Designing a nanobody against a bacterial immunoglobulin-like domain

The starting design is a 115-residue nanobody set against a mostly loop-built surface of a bacterial spore germination immunoglobulin-like domain-containing protein from unclassified Candidatus Peregrinibacteria.

Target: MNYLFTFFFFTGLLLTSCIPSDGSTNEDIHVFSPQSKSIVAQTFTIEGEARGYWYFEATFPLRIEDKDGHTLLQSYATAQDDWMTEEYVPFTEELSVEVSEDTPSVLILEKSNPSGLPEHAAEIRIPITITPGLSPPNTP

Starting nanobody: EVQLVESGGGLVQAGESLRLSCAASGSTSDILVMGWYRQPPGKQREGVAAISIDGRTAYAESVKGRFAISKANAKNTVYLQMNSLRPEDTAVYYCKVQDGKHFYWGQGTQVTVSS

Here is the predicted structure of the unmutated complex.
């Protein structure tokens, strides 16, 4: 066997890696940032895309919970384009959570469900750690 | 497999009213959102109004206070009451429906507002 075919096998893995990595997966939503198990500042940006039907009235709910399930933040993500579509629609949101110490947390991106029925509910969960960060003068 | 039947378009004078309706039929098990888009002459299609199954509404800024969206749940029918019509409201109006993960368009109905 020759090593050139091994490199082409890795090309197949690159196609798989086009799907953002997270703590849970759902084909209807992709989170590009933050990555699963990453460390984030108290103010950080989420970026991704979701199928139009993940939104309602151009938004879907999101929240951050600590390891004990307490809600640290409840917010929404807003679609950047027309949301009434089967196609992926991008979102970008700046989130802020005040913590006094490094706080293991879960970012939860919830599908909008105007029906309220369980069969239309969905979510993804992205484990993160929120850090109060370094003091402002500590610039890299 | 959702079919949409639109009605109520026509020619009116500025300041008059029209009521559009759109009935959804076929495999309508999961109607979640019903709404209206319009395409003015020579322009791109734009959203006008939407209503969710739980009754929440949204409007384009250009029509707020003049247009009202409503629905008849038992009939899977959405209405657009268009009051105080202006020449710039002239467009083909399209019904759009979300059924589950799928979106369906109506054929369009012409609304023409003369000065």
């Amino acid at each position: 066997m020759n090593y050139l075919f091994t490199f082409f096998f890795f090309t197949g893995l690159l196609l798989t890696s086009c799907i953002p990595s997270d703590g849970s997966t759902n084909e209807d939503i992709h989170v590009f940032s933050p990555q699963s198990k990453s460390i984030v500042a108290q103010t950080f940006t989420i970026e991704g895309e979701a199928r139009g039907y993940w939104y309602f009235e151009a938004t879907f709910p999101l929240r951050i919970e600590d390891k004990d399930g307490h809600t640290l933040l409840q917010s929404y993500a807003t679609a950047q384009d027309d949301w009434m579509t089967e196609e992926y629609v991008p979102f970008t949101e700046e989130l802020s959570v005040e913590v006094s110490e490094d706080t293991p947390s879960v970012l939860i991106l919830e599908k909008s469900n105007p029906s309220g029925l369980p069969e239309h509910a969905a979510e993804i969960r992205i484990p993160i750690t929120i850090t109060p960060g370094l003091s402002p003068p500590n610039t890299p | 497999e959702v079919q949409l039947v639109e009605s109520g378009g026509g020619l009116v004078q500025a300041g008059e009213s029209l009521r559009l309706s759109c009935a959804a039929s076929g495999s309508t098990s999961d109607i979640l959102v019903m709404g209206w888009y319009r395409q003015p002459p020579g322009k791109q299609r734009e959203g006008v109004a939407a209503i969710s199954i739980d009754g929440r509404t949204a409007y384009a800024e250009s029509v707020k206070g003049r247009f009202a969206i409503s629905k008849a749940n038992a009939k899977n029918t959405v209405y657009l009451q268009m009051n105080s019509l202006r020449p710039e409201d002239t467009a083909v109006y399209y019904c759009k429906v979300q059924d589950g993960k799928h979106f369906y368009w109506g054929q369009g109905t012409q609304v023409t507002v003369s000065s």

All structures are models, and all outcomes are predicted from their interfaces, not measured. Numbering is sequential along each chain.

The binder's CDR1 reaches target Phe56, Trp83, Met84 and His120, while CDR2 meets Phe56, Glu57, Pro114 and Ser115. CDR3 touches target Asp28, Tyr53 and Met84 through Glu86, and framework Tyr37 hydrogen-bonds to target Asp82. Each step edits the template, the best design so far. Edited residues are always the binder's, and their partners are the target's.

Q: Step 1 is Arg56Trp + Lys101Arg. In CDR2, Arg56 rests on target Phe56; in CDR3, Lys101 salt-bridges to Asp28 and touches Tyr53. What follows?

A: The pair is predicted to boost binding and becomes the template. Trp56 lies against Glu57, while Arg101 keeps both partners. A broad ring or a flat guanidinium group may add contact surface, but neither edit is isolated.

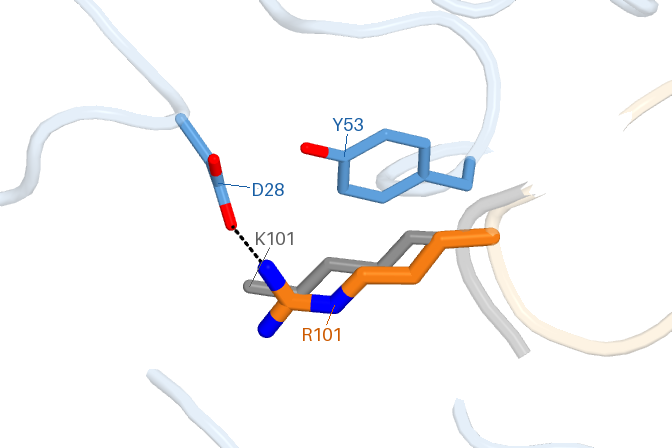
Lys101Arg (old side chain gray, new orange) with target Asp28 and Tyr53 (blue). These views use one predicted model apiece and draw its polar contacts as dashes; some don't hold up in repeat predictions, and the text doesn't count them.

Q: What about Ile53Asn + Asp54Phe in CDR2, where Ile53 now grazes Phe56 and Asp54 sits near the like-charged Glu57?

A: This is predicted to be very harmful, and no reliable pose emerges. Polar asparagine may suit this hydrophobic patch poorly, though either edit could be responsible.

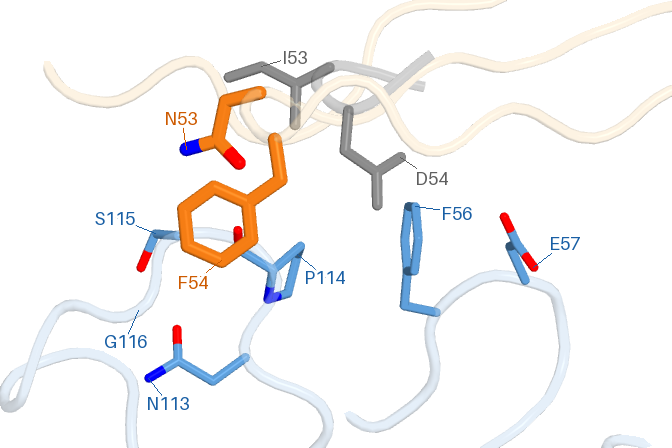
Ile53Asn + Asp54Phe near target Phe56, Glu57 and Pro114.

Q: Ser52 touches Phe56 and hydrogen-bonds to Glu57, close to Asp54. How does Ser52Ile + Asp54Phe fare?

A: It is predicted to diminish binding. The pose shifts: Ile52 meets Phe56 and Glu57 without the hydrogen bond, and Phe54 only brushes Pro114. Binder Tyr37 loses Asp82, while binder Ala58 gains Phe5. The missing hydroxyl may matter.

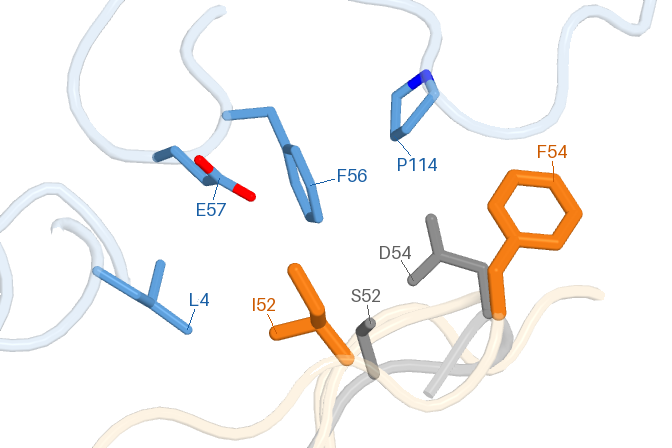
Ser52Ile + Asp54Phe with target Leu4, Phe56, Glu57 and Pro114.

Q: In CDR3, Lys96 lies against Met84 and hydrogen-bonds to its backbone, while Arg101 holds Asp28 and Tyr53. What does Lys96Arg + Arg101Lys do?

A: Predicted binding is sharply diminished, with no dependable pose. Lys101 was compatible with the starting pose, so suspicion falls on Arg96, perhaps too bulky here.

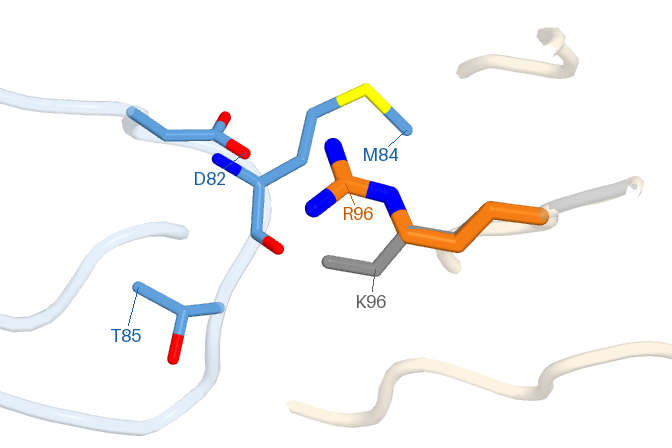
Lys96Arg beside target Asp82, Met84 and Thr85.

Q: Also in CDR3, Gln98 skims Tyr53 and Trp83, and His102 hydrogen-bonds to Glu86. What comes of Gln98Tyr + His102Asn?

A: The edits are predicted to be very harmful, leaving the binder's placement uncertain. Tyrosine may crowd the target's rings, or asparagine may fall short of Glu86.

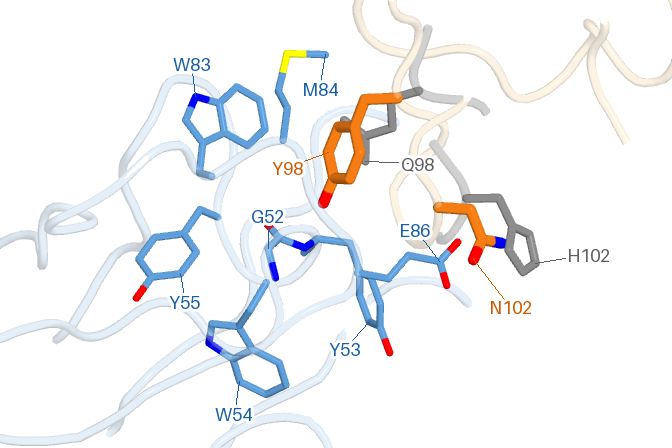
Gln98Tyr + His102Asn near target Tyr53, Trp83 and Glu86.

Q: Step 6 is Asp30Pro + Leu32Met in CDR1. Asp30 only grazes His120, and Leu32 rests on Pro114. What happens?

A: The change is predicted to be harmful. Pro30 finds no lasting partner, while Met32 touches Pro114 and Ser115. These contacts do not explain the result, though proline could constrain the loop.

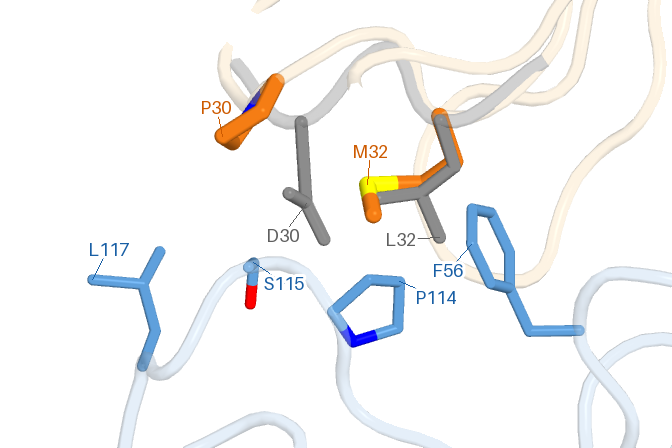
Asp30Pro + Leu32Met near target Phe56, Pro114 and Ser115.

Q: With Ile53 brushing Phe56 and Trp56 against Glu57, what is the effect of Ile53Leu + Trp56Leu?

A: It is predicted to diminish binding greatly. Leu53 meets Ser115 and Leu56 meets Phe56; binder Leu32 gains His120, and Ser52 bonds to Pro114's backbone. The new contacts may not make up for tryptophan's broad surface.

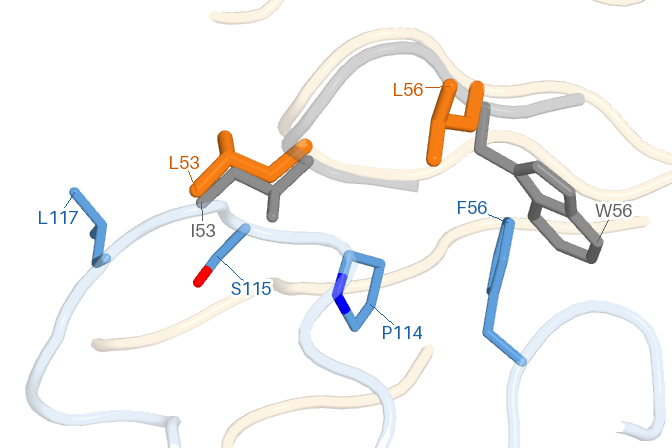
Ile53Leu + Trp56Leu with target Phe56, Pro114, Ser115 and Leu117.

Q: How about Lys96Leu + Arg101Lys, replacing the residues that hold Met84 and the Asp28 and Tyr53 pair, respectively?

A: The pair is predicted to be very harmful, and the model cannot place it confidently. Leucine's side chain cannot bond to Met84's backbone. Lysine seems special at 96, although both replacements came with Arg101Lys.

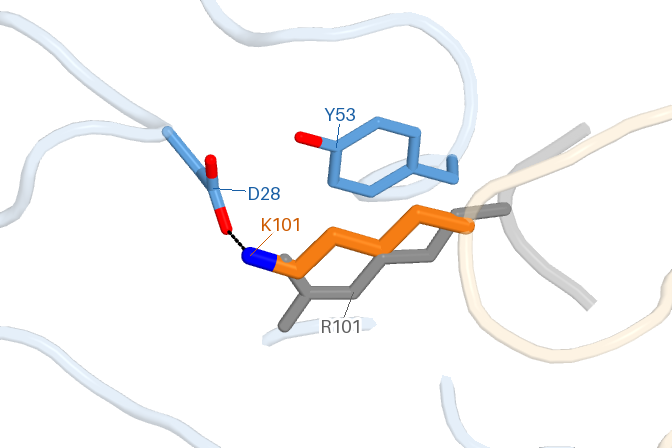
Arg101Lys with target Asp28 and Tyr53.

Q: Val33 in CDR1 touches Phe56 and Met84, while Ser52 touches Phe56 and bonds to Glu57. What does Val33Ala + Ser52Thr bring?

A: A large boost to binding is predicted, and this becomes the template. Thr52 keeps the hydrogen bond and nestles against Phe56, Glu57 and Trp83. Ala33 touches only Met84, and Lys96 loses its packing on that residue. The smaller alanine may make room for threonine's methyl group, so the credit stays with the pair.

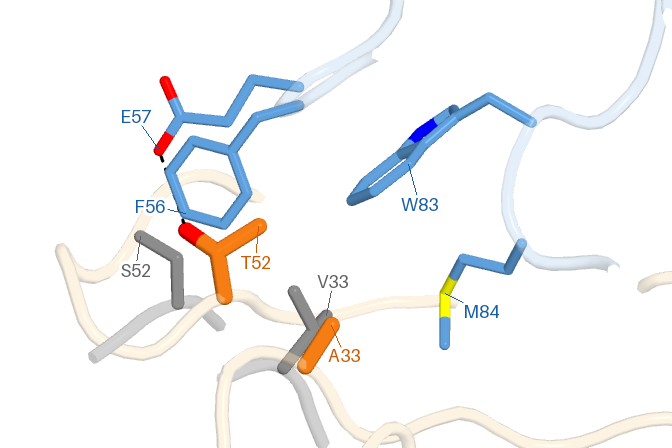
Val33Ala + Ser52Thr with target Phe56, Glu57, Trp83 and Met84.

Q: Step 10 is Asp54Lys + Arg101Met. Asp54 still sits near Glu57, and Arg101 holds Asp28 and Tyr53. How does it compare?

A: It is predicted to be harmless, without gain, so the template stays. Lys54 rests on Phe56, and Met101 on Tyr53 and Lys111. Relieving the charge repulsion may offset the lost salt bridge.

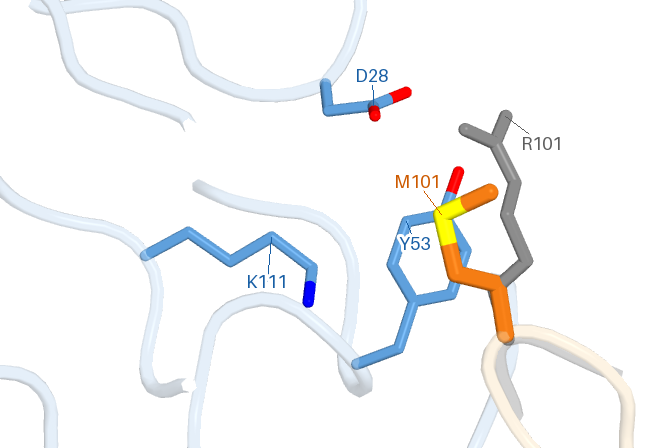
Arg101Met with target Asp28, Tyr53 and Lys111.

Q: What if Asp54Leu + Arg101Gln replaces that same Glu57 neighbor and Asp28 partner?

A: Predicted binding is about unchanged, and the template stands. Leu54 touches Phe56, and Gln101 keeps Tyr53. The salt bridge appears dispensable, at least when Asp54 also goes.

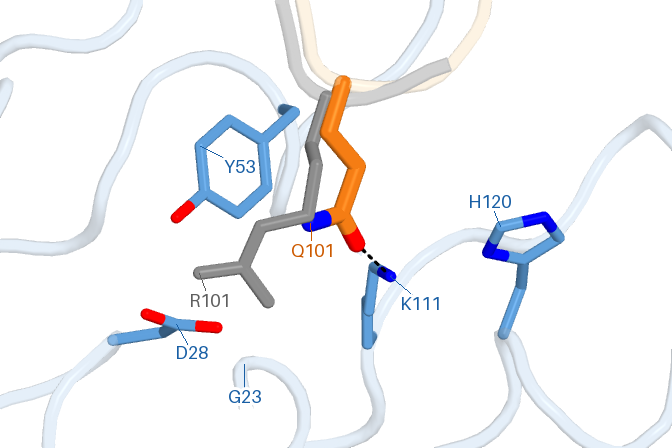
Arg101Gln near target Asp28, Tyr53 and Lys111.

Q: Asp30 lightly touches Ser115 and His120, and Asp54 remains beside Glu57. What about Asp30Met + Asp54Phe?

A: This is predicted to be helpful and is carried forward as the template. Met30 lies on Ser115, and Phe54 on Phe56 and Pro114. A ring plausibly suits those nonpolar partners better than an acid does. Its earlier setbacks may reflect the accompanying edits or the older template.

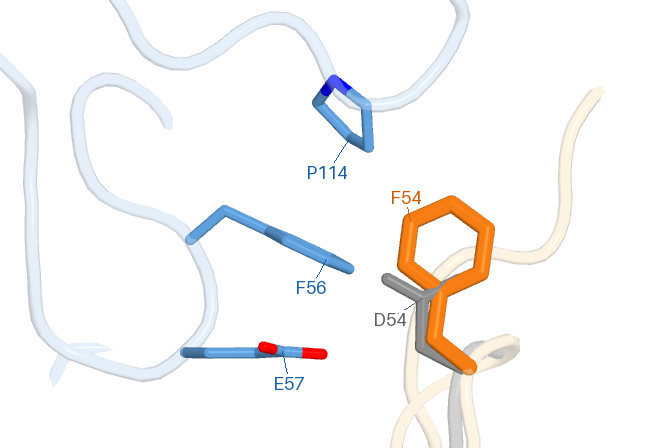
Asp54Phe with target Phe56, Glu57 and Pro114.

Q: Phe54 covers Phe56 and Pro114. In CDR3, Phe103 touches Tyr53, Met84, Thr85 and Glu86, bonding to the last through its backbone. How does Phe54Lys + Phe103Lys fare?

A: It is predicted to be very harmful, with no trustworthy pose. Lys54 was tolerated earlier, which points toward the loss of Phe103's extensive packing.

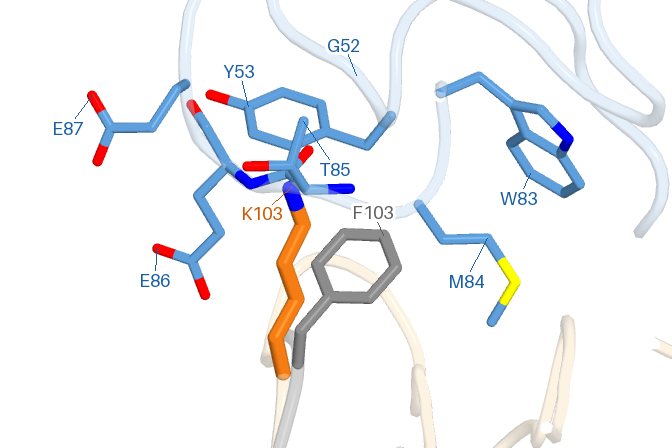
Phe103Lys near target Tyr53, Met84, Thr85 and Glu86.

Q: In CDR1, Met30 rests on Ser115 and Leu32 on Pro114. What follows from Met30Leu + Leu32Thr?

A: The edits are predicted to be harmless but no real help, and are not kept. Leu30 retains Ser115, and Thr32 touches Phe56 and Pro114. Preserving the packing may be enough here.

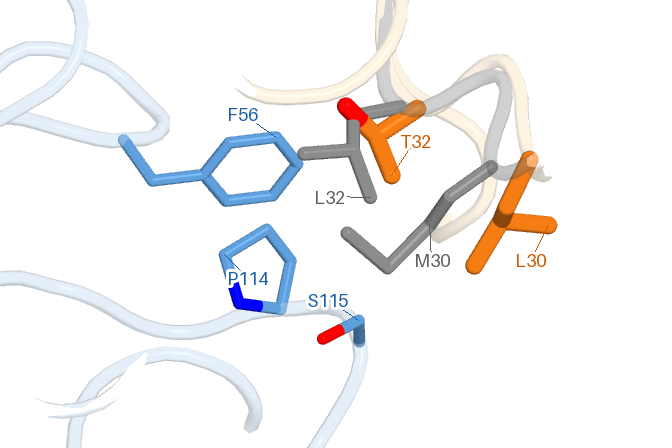
Met30Leu + Leu32Thr with target Phe56, Pro114 and Ser115.

Q: Step 15 is Phe54Ile + Arg101Ile. Phe54 contacts Phe56 and Pro114, and Arg101 contacts Asp28 and Tyr53. What is the result?

A: The pair is predicted to diminish binding severely. Ile54 meets Phe56 and Glu57 but not Pro114, Ile101 keeps only Tyr53, and binder Trp56 loses Ala58. Other replacements were tolerated at both sites, so isoleucine's stiff, branched shape may be at fault.

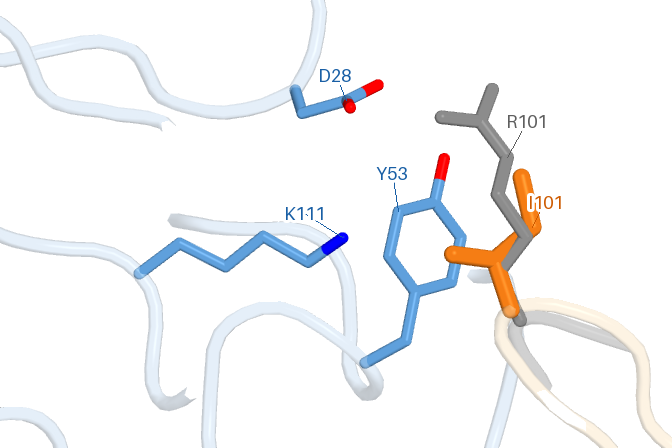
Arg101Ile with target Asp28, Tyr53 and Lys111.

Q: Thr52 bonds to Glu57 and touches Phe56 and Trp83, while Phe54 lies on Phe56 and Pro114. What does Thr52Ile + Phe54Ile do?

A: It is predicted to be very harmful, and no convincing pose forms. Losing the hydroxyl, the ring or both could explain this; each new isoleucine has featured in an earlier setback.

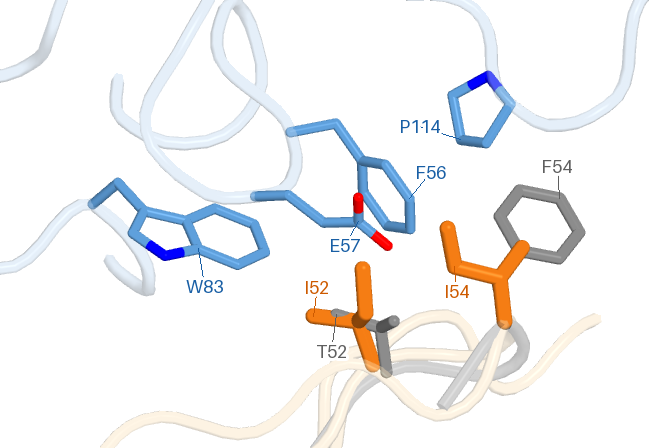
Thr52Ile + Phe54Ile near target Phe56, Glu57, Trp83 and Pro114.

Q: With Met30 on Ser115 and Phe54 on Phe56 and Pro114, how does Met30Ala + Phe54Tyr compare?

A: Little change in binding is predicted, so the template remains. Ala30 makes no consistent contact, while Tyr54 keeps both partners and hydrogen-bonds to Pro114's backbone. The changes may cancel, or both may matter little.

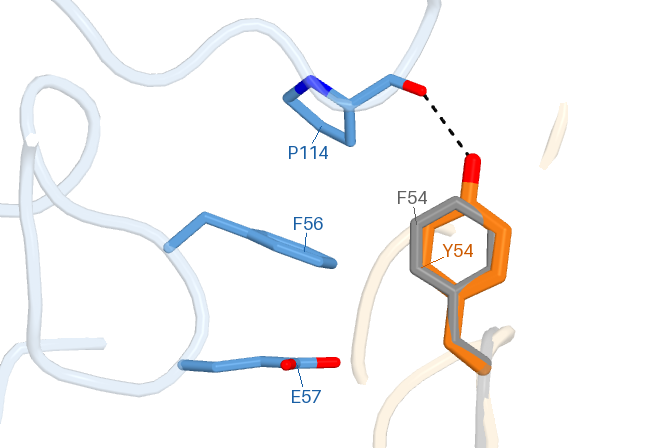
Phe54Tyr with target Phe56, Glu57 and Pro114.

Q: Leu32 touches Pro114, and Thr52 sits among Phe56, Trp83 and its hydrogen-bond partner Glu57. What comes of Leu32Thr + Thr52Asp?

A: This is predicted to diminish binding strongly. The pose moves, with Thr32 on Phe56 and Pro114. Asp52 touches Phe56 and Glu57 but loses Trp83 and the hydrogen bond. Since Thr32 was tolerated before, repulsion between Asp52 and Glu57 is the likelier cause.

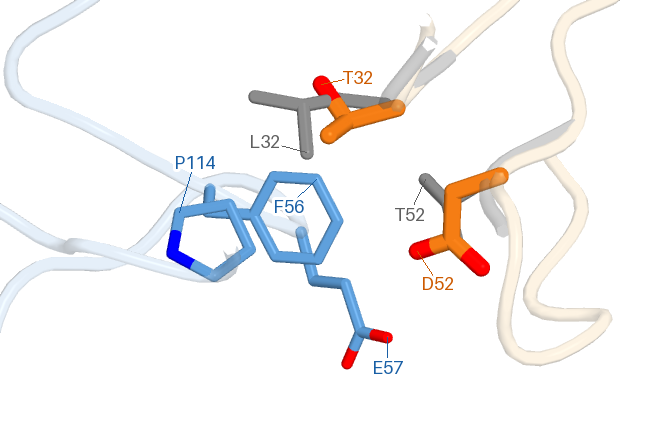
Leu32Thr + Thr52Asp with target Phe56, Glu57 and Pro114.

The best design overall comes from step 12 and carries Asp30Met + Val33Ala + Ser52Thr + Asp54Phe + Arg56Trp + Lys101Arg. Its interface is modelled confidently, and it is predicted to bind far better than the start.

Final nanobody: EVQLVESGGGLVQAGESLRLSCAASGSTSMILAMGWYRQPPGKQREGVAAITIFGWTAYAESVKGRFAISKANAKNTVYLQMNSLRPEDTAVYYCKVQDGRHFYWGQGTQVTVSS

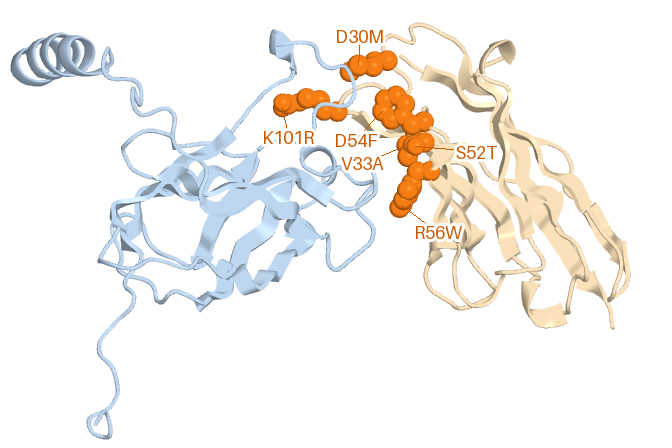
The final complex, with the target pale blue, the binder pale orange and side chains that differ from the start as orange spheres.

Around target Phe56, Glu57, Trp83 and Pro114, the predictions favor a small hydroxyl-bearing residue at binder position 52, best as threonine paired with Ala33, plus phenylalanine or tyrosine at 54 and tryptophan at 56. Along target Asp82 through Glu86, they favor keeping binder Tyr37, Lys96 and His102 for hydrogen bonds and Phe103 for packing. At 101, they favor a long, flexible side chain against target Tyr53, with arginine also reaching Asp28. Positions 30 and 32 allow more variety.

Because edits came in pairs, individual preferences remain inferences. The predictions argue against acids near target Glu57, isoleucine at binder 52, 54 or 101, and replacing Lys96, Phe103 or Ile53. They also suggest caution with proline at 30 and tyrosine at 98.